Mutating an antibody Fv against a Bacillus NlpC/P60 protein

A tryptophan, flanked by a tyrosine and a serine in a short helix, marked the site for this antibody Fv on its target, an NlpC/P60 family protein from Bacillus. Nothing was measured at the bench: every structure and every effect on binding was a model's prediction.

The target sequence was: MKKYEGKPYKYGGNSPKTGFDCSGLMQWGYGTQGIKLPRTAQDQYNKTTRVEKKALQPGDLVFFKGTVAGKSGITHVGMYIGNNKFYSASNSGVGEASLDSTYWSKYIAGYGRIK

The starting Fv was: VH: DVQLQESGPSLVKPSQTLSLTCSVTGDSVSSRAWSWIRKFPGNRLEYMGFVRSNGYTRYNPSLKSRISITRDTSKNQYYLDLNSVTTEDTATYYCANDNGDYWGQGTLVTVSA VL: DIVLTQSPATLSVTPGNSVSLSCRASQSVGKYLHWYQQKSHESPRLLIKYASTLQSGIPSRFSGSGSGTDFTLSINSVETEDFGMYFCQQDHGPNPTFGGGTKLEIK

Folding the sequences together gives this model.
């Protein structure tokens, strides 16, 4: 996943060739490990097992709501990479962000683990 | 269509607790994050903290031992409690939503003996 | 804390002219820099999010640019209703902070 750092966000993208949106990056990264994830962030939330913050491990998914005006449900997803940080494709491009960030912390909706 | 309105006392004595209410209409207190911000004399703005949809709070470290943000989902309100105030807490207090695009009108609170 | 330094503190302009307001961060905030306008006796009004994203209902004469540590709010052809205070705000860190403000006033 980190080799695509700095690549721009692309709505509907799920490959290095086309670029990535948030759920497309998760789908691609786990796809390279032989794990098939749903296309949308909401479906990825629904498919994964809920995890409490204190039980987070690298590879768990972080889900956000309210990051898109007027949209209900899950609007963003990233992968927890340890040390209170996660990796995602956002409007800032593909890269790391901190769960300590007040911007992100306001929108946290929960965490999920692939079975 | 979202509206926020602060209410509470305009005068508080030193060492007392400043308690404010933000009443929200047009959106649910339980579904989003909500913030308190204050503006001191001299136009300095300070972010005080937020409460988000699951009840998690985060506070400005300079206030962490004195501040509490709570909510009452049945009244669609959220609250600021600031303990042990001094005259340096005199400010206009605002409530605001998570995106920062809706603010209350502000309420001036003076801390004076 | 991340310190936001706004310059100039006061900017006098004749309506019709264009201006730029500076905001500098003490460390990188990425694009998590937002601009507010506040007129006398009013609440802050969000103009720009994410350094450059113009908010709904804000006139197109307003624009924002920059990333990291150096940010600019530009007003093309200032109108009389634009006079007031302008603040930048970051929420990249665990403690959001505001700049000290720039007062835009009539020359």
């Amino acid at each position: 996943m980190k080799k695509y750092e700095g690549k721009p966000y692309k709505y509907g993208g799920n490959s290095p060739k086309t670029g990535f949106d948030c759920s497309g990056l998760m789908q691609w990264g786990y796809g390279t490990q032989g794990i098939k994830l749903p296309r949308t962030a909401q479906d990825q939330y629904n498919k994964t097992t809920r995890v409490e913050k204190k039980a987070l491990q690298p590879g768990d998914l972080v889900f956000f709501k309210g990051t898109v005006a007027g949209k209900s449900g899950i609007t963003h997803v990233g992968m927890y990479i340890g040390n209170n940080k996660f990796y995602s494709a956002s409007n800032s491009g593909v890269g790391e962000a901190s769960l300590d960030s007040t911007y992100w912390s306001k929108y946290i909706a929960g965490y999920g683990r692939i079975k | 269509d979202v509206q926020l309105q602060e209410s509470g006392p305009s005068l508080v004595k030193p060492s007392q607790t400043l308690s404010l209410t933000c009443s929200v209409t047009g959106d649910s207190v339980s579904s989003r994050a909500w913030s308190w911000i204050r503006k001191f004399p001299g136009n300095r703005l300070e972010y005080m903290g937020f409460v988000r949809s699951n009840g998690y709070t985060r506070y400005n470290p300079s206030l962490k031992s004195r501040i509490s943000i709570t909510r009452d989902t049945s009244k669609n309100q959220y609250y600021l409690d600031l303990n042990s105030v001094t005259t340096e807490d005199t400010a206009t207090y605002y409530c605001a939503n998570d995106n920062g695009d809706y603010w209350g009108q502000g309420t001036l609170v003076t801390v004076s003996a | 804390d991340i310190v936001l330094t706004q310059s100039p503190a006061t900017l006098s302009v004749t309506p019709g002219n264009s201006v730029s307001l500076s905001c500098r961060a003490s460390q990188s905030v990425g694009k998590y820099l937002h601009w507010y306008q506040q007129k006398s006796h009013e609440s802050p009004r969000l103009l720009i999010k994410y350094a450059s994203t113009l908010q709904s209902g804000i006139p197109s004469r307003f624009s924002g640019s920059g990333s990291g540590t150096d940010f600019t709010l530009s007003i093309n052809s200032v109108e009389t209703e634009d006079f007031g205070m302008y603040f930048c705000q970051q929420d990249h860190g665990p403690n959001p902070t505001f700049g000290g403000g720039t007062k835009l006033e009539i020359k």

HC and LC mark the antibody's heavy and light chains, unprefixed residues belong to the target, and numbering runs sequentially along each chain.

Initially, the light chain covered S101 through W104, largely through backbone hydrogen bonds from CDR-L3, while the heavy chain gathered around S105, K106 and Y107. Each trial was built on, and compared with, the best design so far, called the reference.

In trial 1, LC Y50K/P94Y/P96Y was predicted to weaken binding. LC Y50, in CDR-L2, had rested against Y103 and hydrogen-bonded to it, while both CDR-L3 prolines met T102. The variant could not be placed reliably, so crowding of T102 by the new tyrosines was only a possible explanation.

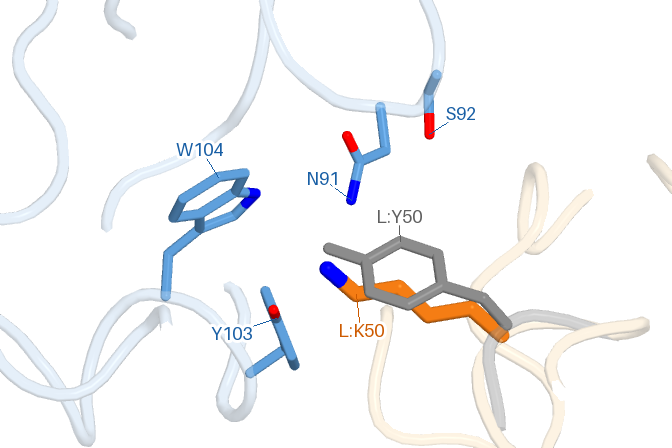
LC Y50K is overlaid on the reference pose near Y103 and W104, with the old side chain gray, the new one orange and target residues blue. Only one of the repeated predictions is pictured each time, with dashes for its possible hydrogen bonds; a bond that most other predictions lack is treated as absent in the text.

With HC S53Y/HC D98F/LC P94K, in trial 2, the modelled interface deteriorated. HC S53 had grazed K65, HC D98 had lain against Y107 with its backbone bonded to K106, and the LC P94 backbone had bonded to T102. No dependable pose emerged to show which mutation mattered.

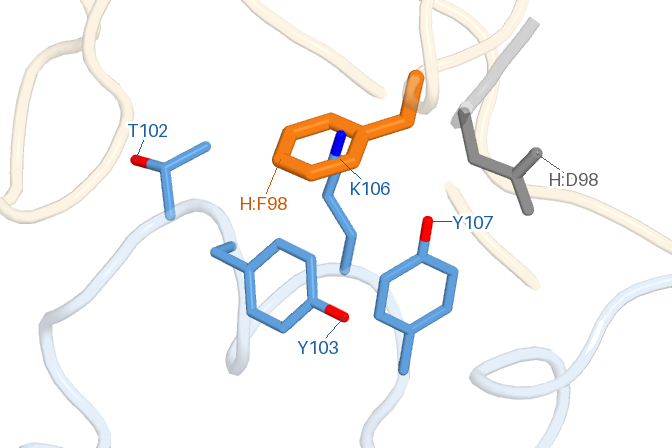
HC D98F is superimposed on the reference pose beside K106 and Y107.

Trial 3 introduced HC R58K/N99K, and the modelled interaction got stronger. In CDR-H2, HC K58 kept the arginine's hydrogen bond to the D100 backbone but gave up its packing there and its bond to S105. In CDR-H3, HC K99 only brushed Y107, where the asparagine had made a hydrogen bond, and LC Y32 lost its bond to W104. These thinner contacts did not explain the gain. Both lysines were carried forward.

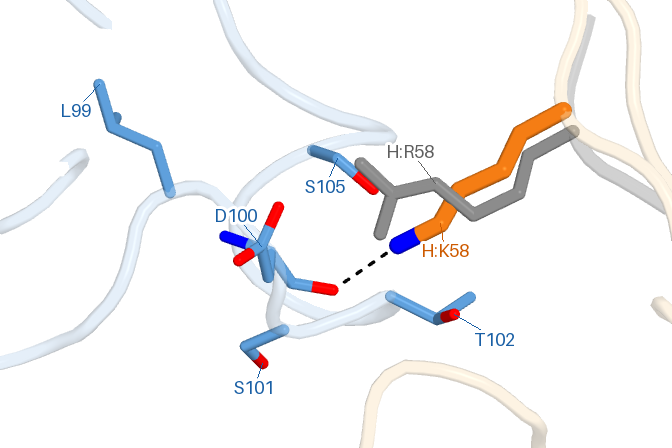
HC R58K is shown with D100, S101 and S105.

Trial 4, HC R52K/HC K58R/LC P94K, was predicted to weaken binding. Besides restoring the earlier arginine, it replaced HC R52, which had bonded to the S105 backbone and leaned on K106 and I108, and a proline touching D100 and T102. Lysine preserves arginine's charge without its broad, flat head, but the variant's placement was too uncertain to blame that difference.

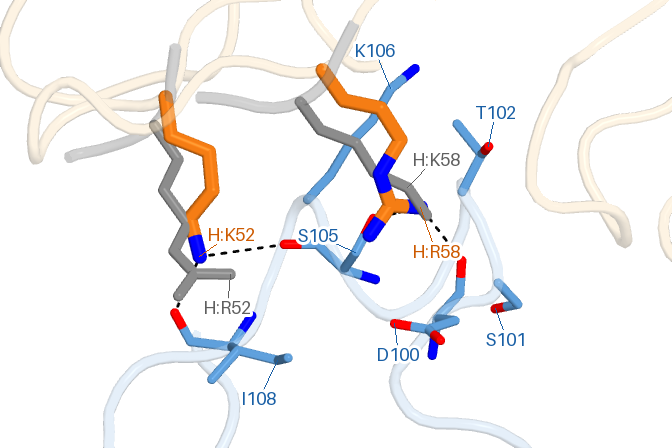
HC K58R/R52K appears alongside D100, S105, K106 and I108.

In trial 5 came HC A33S/LC K31R/LC Y50F, and the modelled interface improved. HC S33, in CDR-H1, stayed against K106 and added a hydrogen bond to its backbone. LC R31, in CDR-L1, just reached S92, where the lysine had made no lasting contact. LC F50 still lay against Y103, though without the tyrosine's hydrogen bond. A small hydroxyl meeting the target's backbone plausibly helped, but the three mutations entered the reference together and shared the credit.

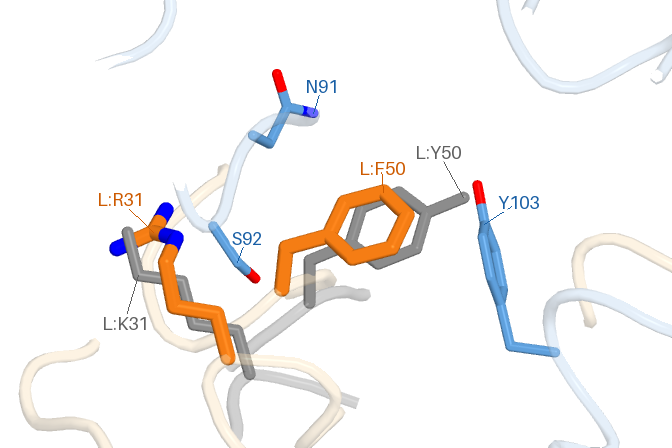
LC Y50F/K31R is drawn with N91, S92 and Y103.

Trial 6 made a single mutation, HC S53K, and the modelled interaction got much weaker. The CDR-H2 serine had sat just within reach of K65, and the lysine variant had no trustworthy pose. Repulsion between neighbouring positive charges was a reasonable inference.

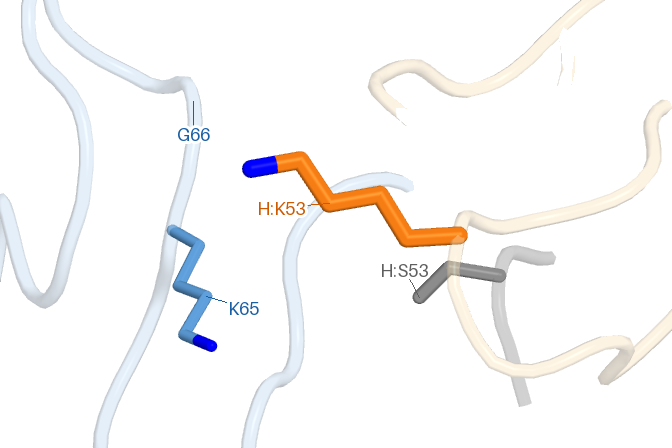
HC S53K is seen near K65 and G66.

LC P96A, alone in trial 7, was predicted to strengthen binding. Alanine kept the packing against T102 and added a backbone hydrogen bond to it. LC D91 also gained packing and a backbone-to-backbone bond with T102, while HC F50 lost touch with that threonine. Proline lacks an amide hydrogen and restricts the chain, so removing it probably let CDR-L3 fit the start of the helix better. The alanine was kept.

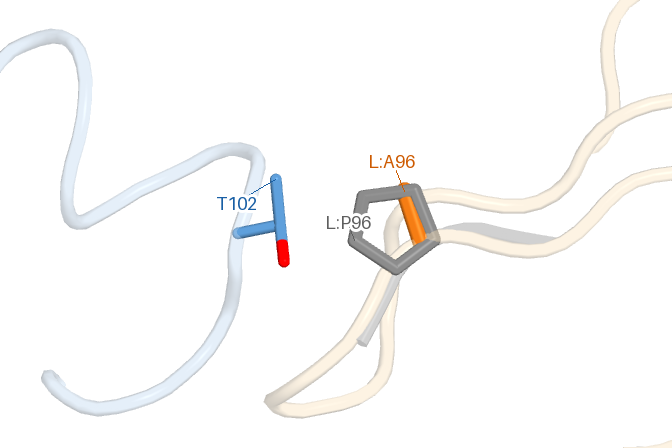
LC P96A is shown next to T102.

Under HC F50Q/R52Q/D98F, in trial 8, the modelled interface deteriorated sharply. HC F50 and HC R52 had both held S105 and K106, and HC D98 had met K106 and Y107. The new contacts could not be established, but losing an aromatic ring and two charges around K106 may have dismantled its surroundings.

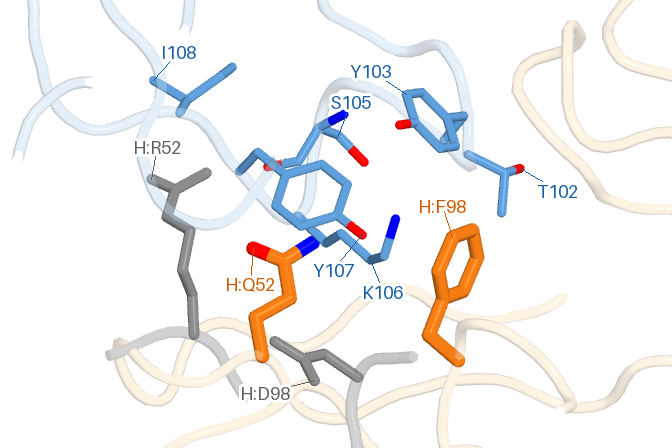
HC D98F/R52Q appears with S105, K106, Y107 and I108.

Trial 9, HC K58S/LC Y32L/LC D91E, left the modelled interaction essentially unchanged. HC S58 let go of D100. LC L32 stayed on Y103 but lost the packing and hydrogen bond that the tyrosine by then made with W104. LC E91 no longer packed against T102, yet preserved the aspartate's backbone bonds and its salt bridge to K106. The lost contacts thus seemed dispensable in this combination, and the reference stood.

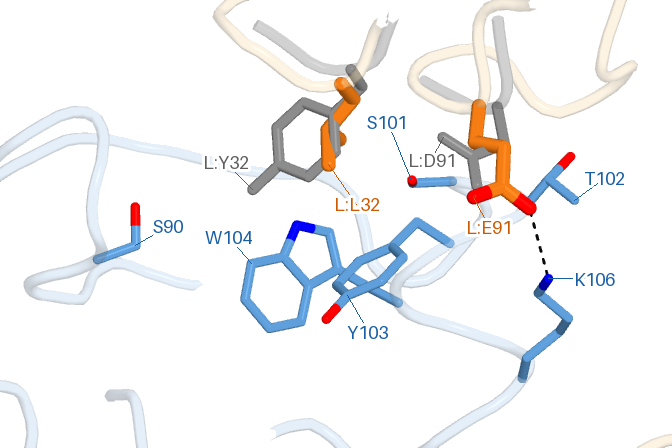
LC D91E/Y32L is drawn among T102, Y103, W104 and K106.

For trial 10, HC S33I/LC Y32R/LC D91Y was predicted to weaken binding greatly. The serine had bonded to K106, the tyrosine had covered Y103 and W104, and the aspartate had engaged S101 through Y103 while pairing with K106. Trading an acid for bulk and adding positive charge nearby might have been costly, though no reliable structure supported that reading.

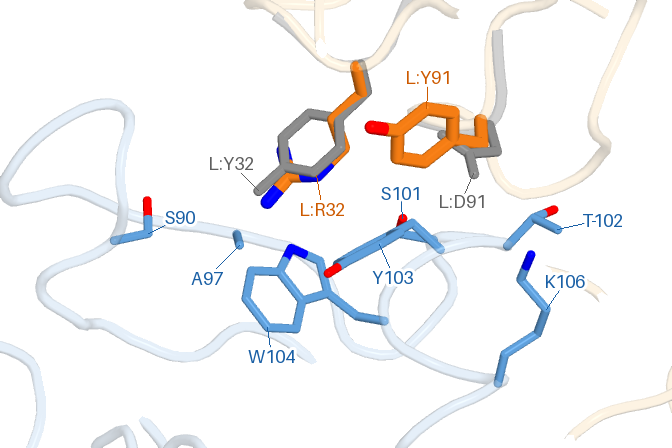
LC D91Y/Y32R is laid over the reference pose near Y103, W104 and K106.

Trial 11 carried HC S33I/LC G93S, and the modelled interaction got weaker. Isoleucine pressed against K106 and Y107 but lacked the serine's bond to the K106 backbone, whereas LC S93 retained the glycine's bonds to T102. HC R52 gained bonds to the K106 and I108 backbones, and HC D98 settled against K106. However, LC D91 and LC H92 released S101, and the salt bridge to K106 disappeared. The heavy chain's gains apparently came at the expense of CDR-L3.

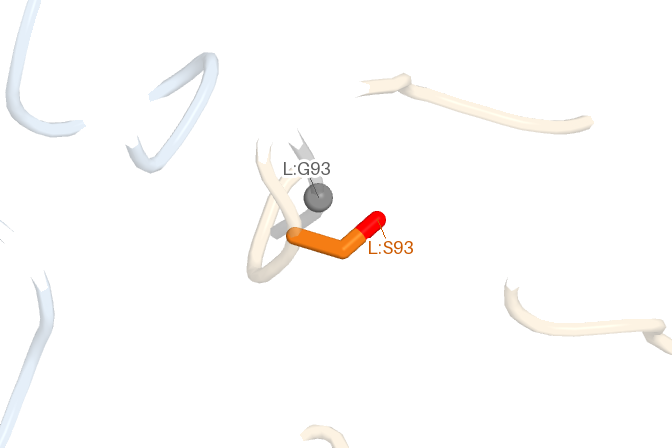
LC G93S is shown with no target residue near enough to draw.

With HC S53F/N54D/G100L, in trial 12, the modelled interface improved. Where serine had merely skimmed K65, HC F53 nestled against K65, Y107, I108 and A109, whose nonpolar portions would suit a phenyl ring. HC D54, like the asparagine, made no stable contact, and HC L100 only grazed K106. Elsewhere, HC K99 gained hydrogen bonds to Y107 and the G66 backbone, while LC D91 lost its salt bridge. The ring offered the most visible explanation, but it was never tested alone. All three mutations joined the reference.

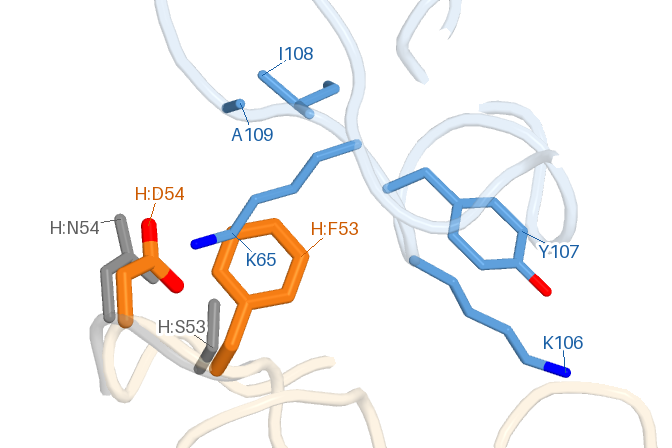
HC S53F/N54D is pictured with K65, Y107, I108 and A109.

Trial 13, HC D98N/LC Y32F/LC F50S, was predicted to weaken binding. HC N98 kept its backbone bond to K106 but came off Y107, and HC K99 lost its bonds to G66 and Y107. LC F32 preserved the packing without the hydrogen bond to W104, and LC S50 no longer held Y103. Reduced cover over both target tyrosines probably contributed.

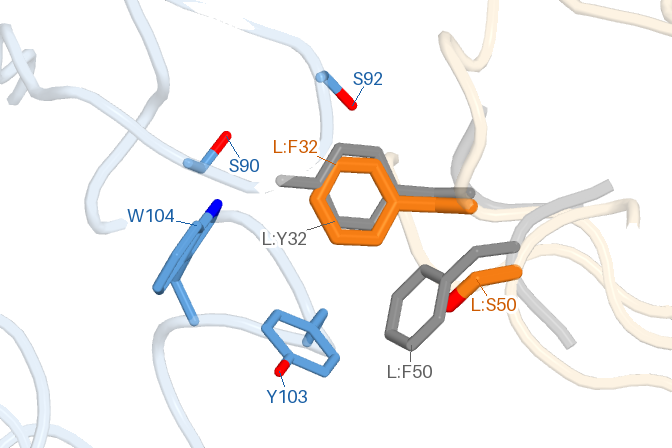
LC Y32F/F50S is shown beside S92, Y103 and W104.

After HC S35Y/R52L/F53Y, in trial 14, the modelled interface deteriorated markedly. HC Y35 turned a faint touch on K106 into packing and a hydrogen bond, while HC L52 remained on K106 but lost the bond to the S105 backbone. HC Y53 kept K65 and bonded to the I108 backbone, giving up the packing on Y107 through A109. HC K58 gained a bond to S105, but HC S33 stopped packing against K106, and CDR-L3 again released S101. The new hydrogen bonds apparently could not repay the disturbed fit.

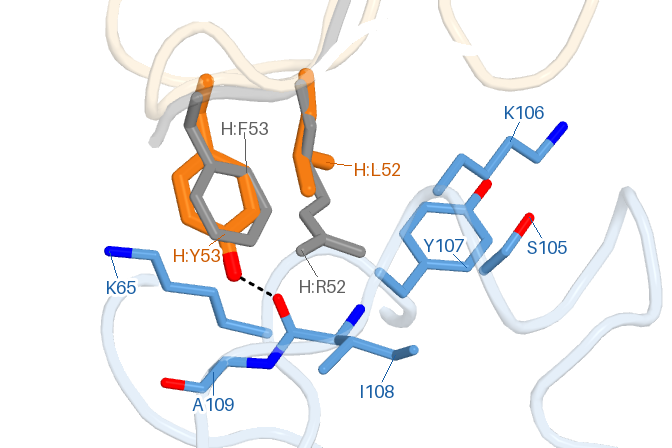
HC F53Y/R52L appears with K65, S105, K106 and I108.

In trial 15, HC F50L/D98T made the modelled interaction much weaker. Leucine only skimmed T102, S105 and K106, where phenylalanine had lain against the latter two. HC T98 kept the aspartate's contacts and added packing on K106, yet HC K99 lost its bonds to G66 and Y107. That loss had also accompanied HC D98N, suggesting that the acid helped position the neighbouring lysine.

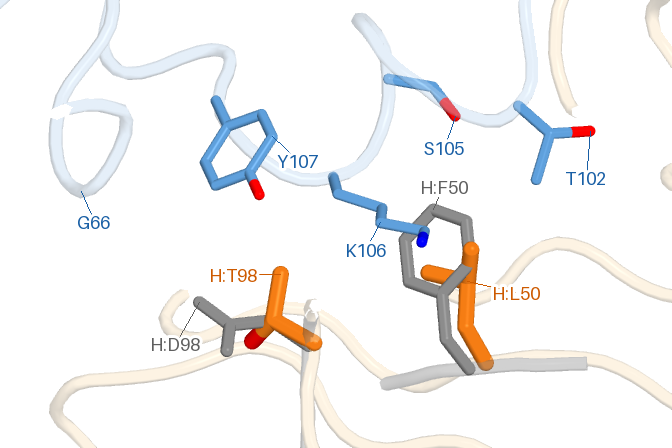
HC D98T/F50L is drawn with G66, S105, K106 and Y107.

Trial 16, HC F53Y/LC R31K/LC D91F, was predicted to weaken binding substantially. It altered the ring lying between K65 and A109, the arginine now resting on S92, and the aspartate engaging S101 through Y103. Without a credible pose the cause stayed open, although both trials that put an aromatic residue at LC 91 had fared very poorly.

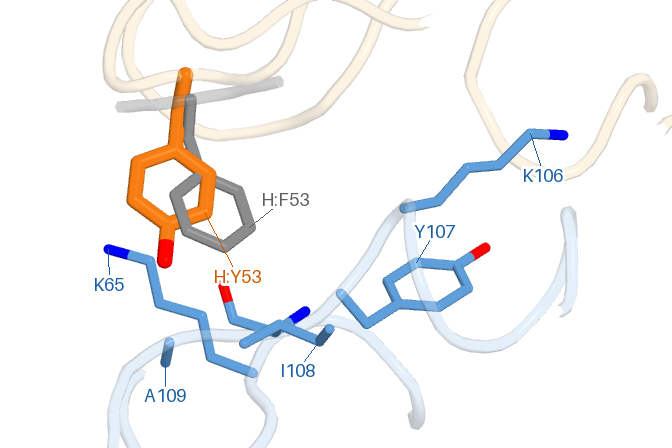
HC F53Y is overlaid on the reference pose near K65, Y107, I108 and A109.

The best design overall was therefore the one from trial 12, predicted to bind far more strongly than the start, with a confidently modelled interface. It carried HC A33S/S53F/N54D/R58K/N99K/G100L and LC K31R/Y50F/P96A.

Its sequence was: VH: DVQLQESGPSLVKPSQTLSLTCSVTGDSVSSRSWSWIRKFPGNRLEYMGFVRFDGYTKYNPSLKSRISITRDTSKNQYYLDLNSVTTEDTATYYCANDKLDYWGQGTLVTVSA VL: DIVLTQSPATLSVTPGNSVSLSCRASQSVGRYLHWYQQKSHESPRLLIKFASTLQSGIPSRFSGSGSGTDFTLSINSVETEDFGMYFCQQDHGPNATFGGGTKLEIK

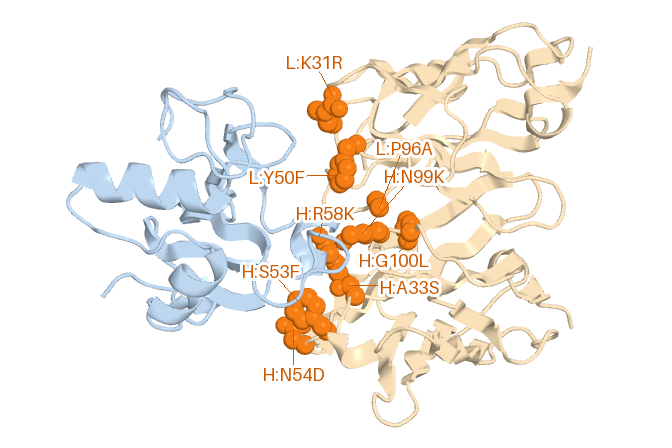
The whole final complex is shown with the target pale blue, the binder pale orange and the side chains that differ from the start as orange spheres.

So what did this target want from a binder? At S101 through Y103, the predictions favored backbone hydrogen bonds from CDR-L3, with an acid at LC 91 and alanine rather than proline at LC 96, the only gain traced to a single mutation. They favored a ring at LC 50 against Y103, with no need for its hydroxyl, while contacts to D100 and W104 seemed negotiable.

Around S105, K106 and Y107, the favored set was a small hydroxyl at HC 33, phenylalanine at HC 50, arginine at HC 52, and aspartate and lysine at HC 98 and HC 99. Phenylalanine at HC 53 covered the adjoining patch of K65, I108 and A109.

The predictions argued most directly against lysine at HC 53. More tentatively, because those mutations came in groups, they disfavored tyrosine there, bulky residues at HC 33, HC 35 and LC 91, and any of the replacements tried for HC F50, HC R52, HC D98 or LC P94.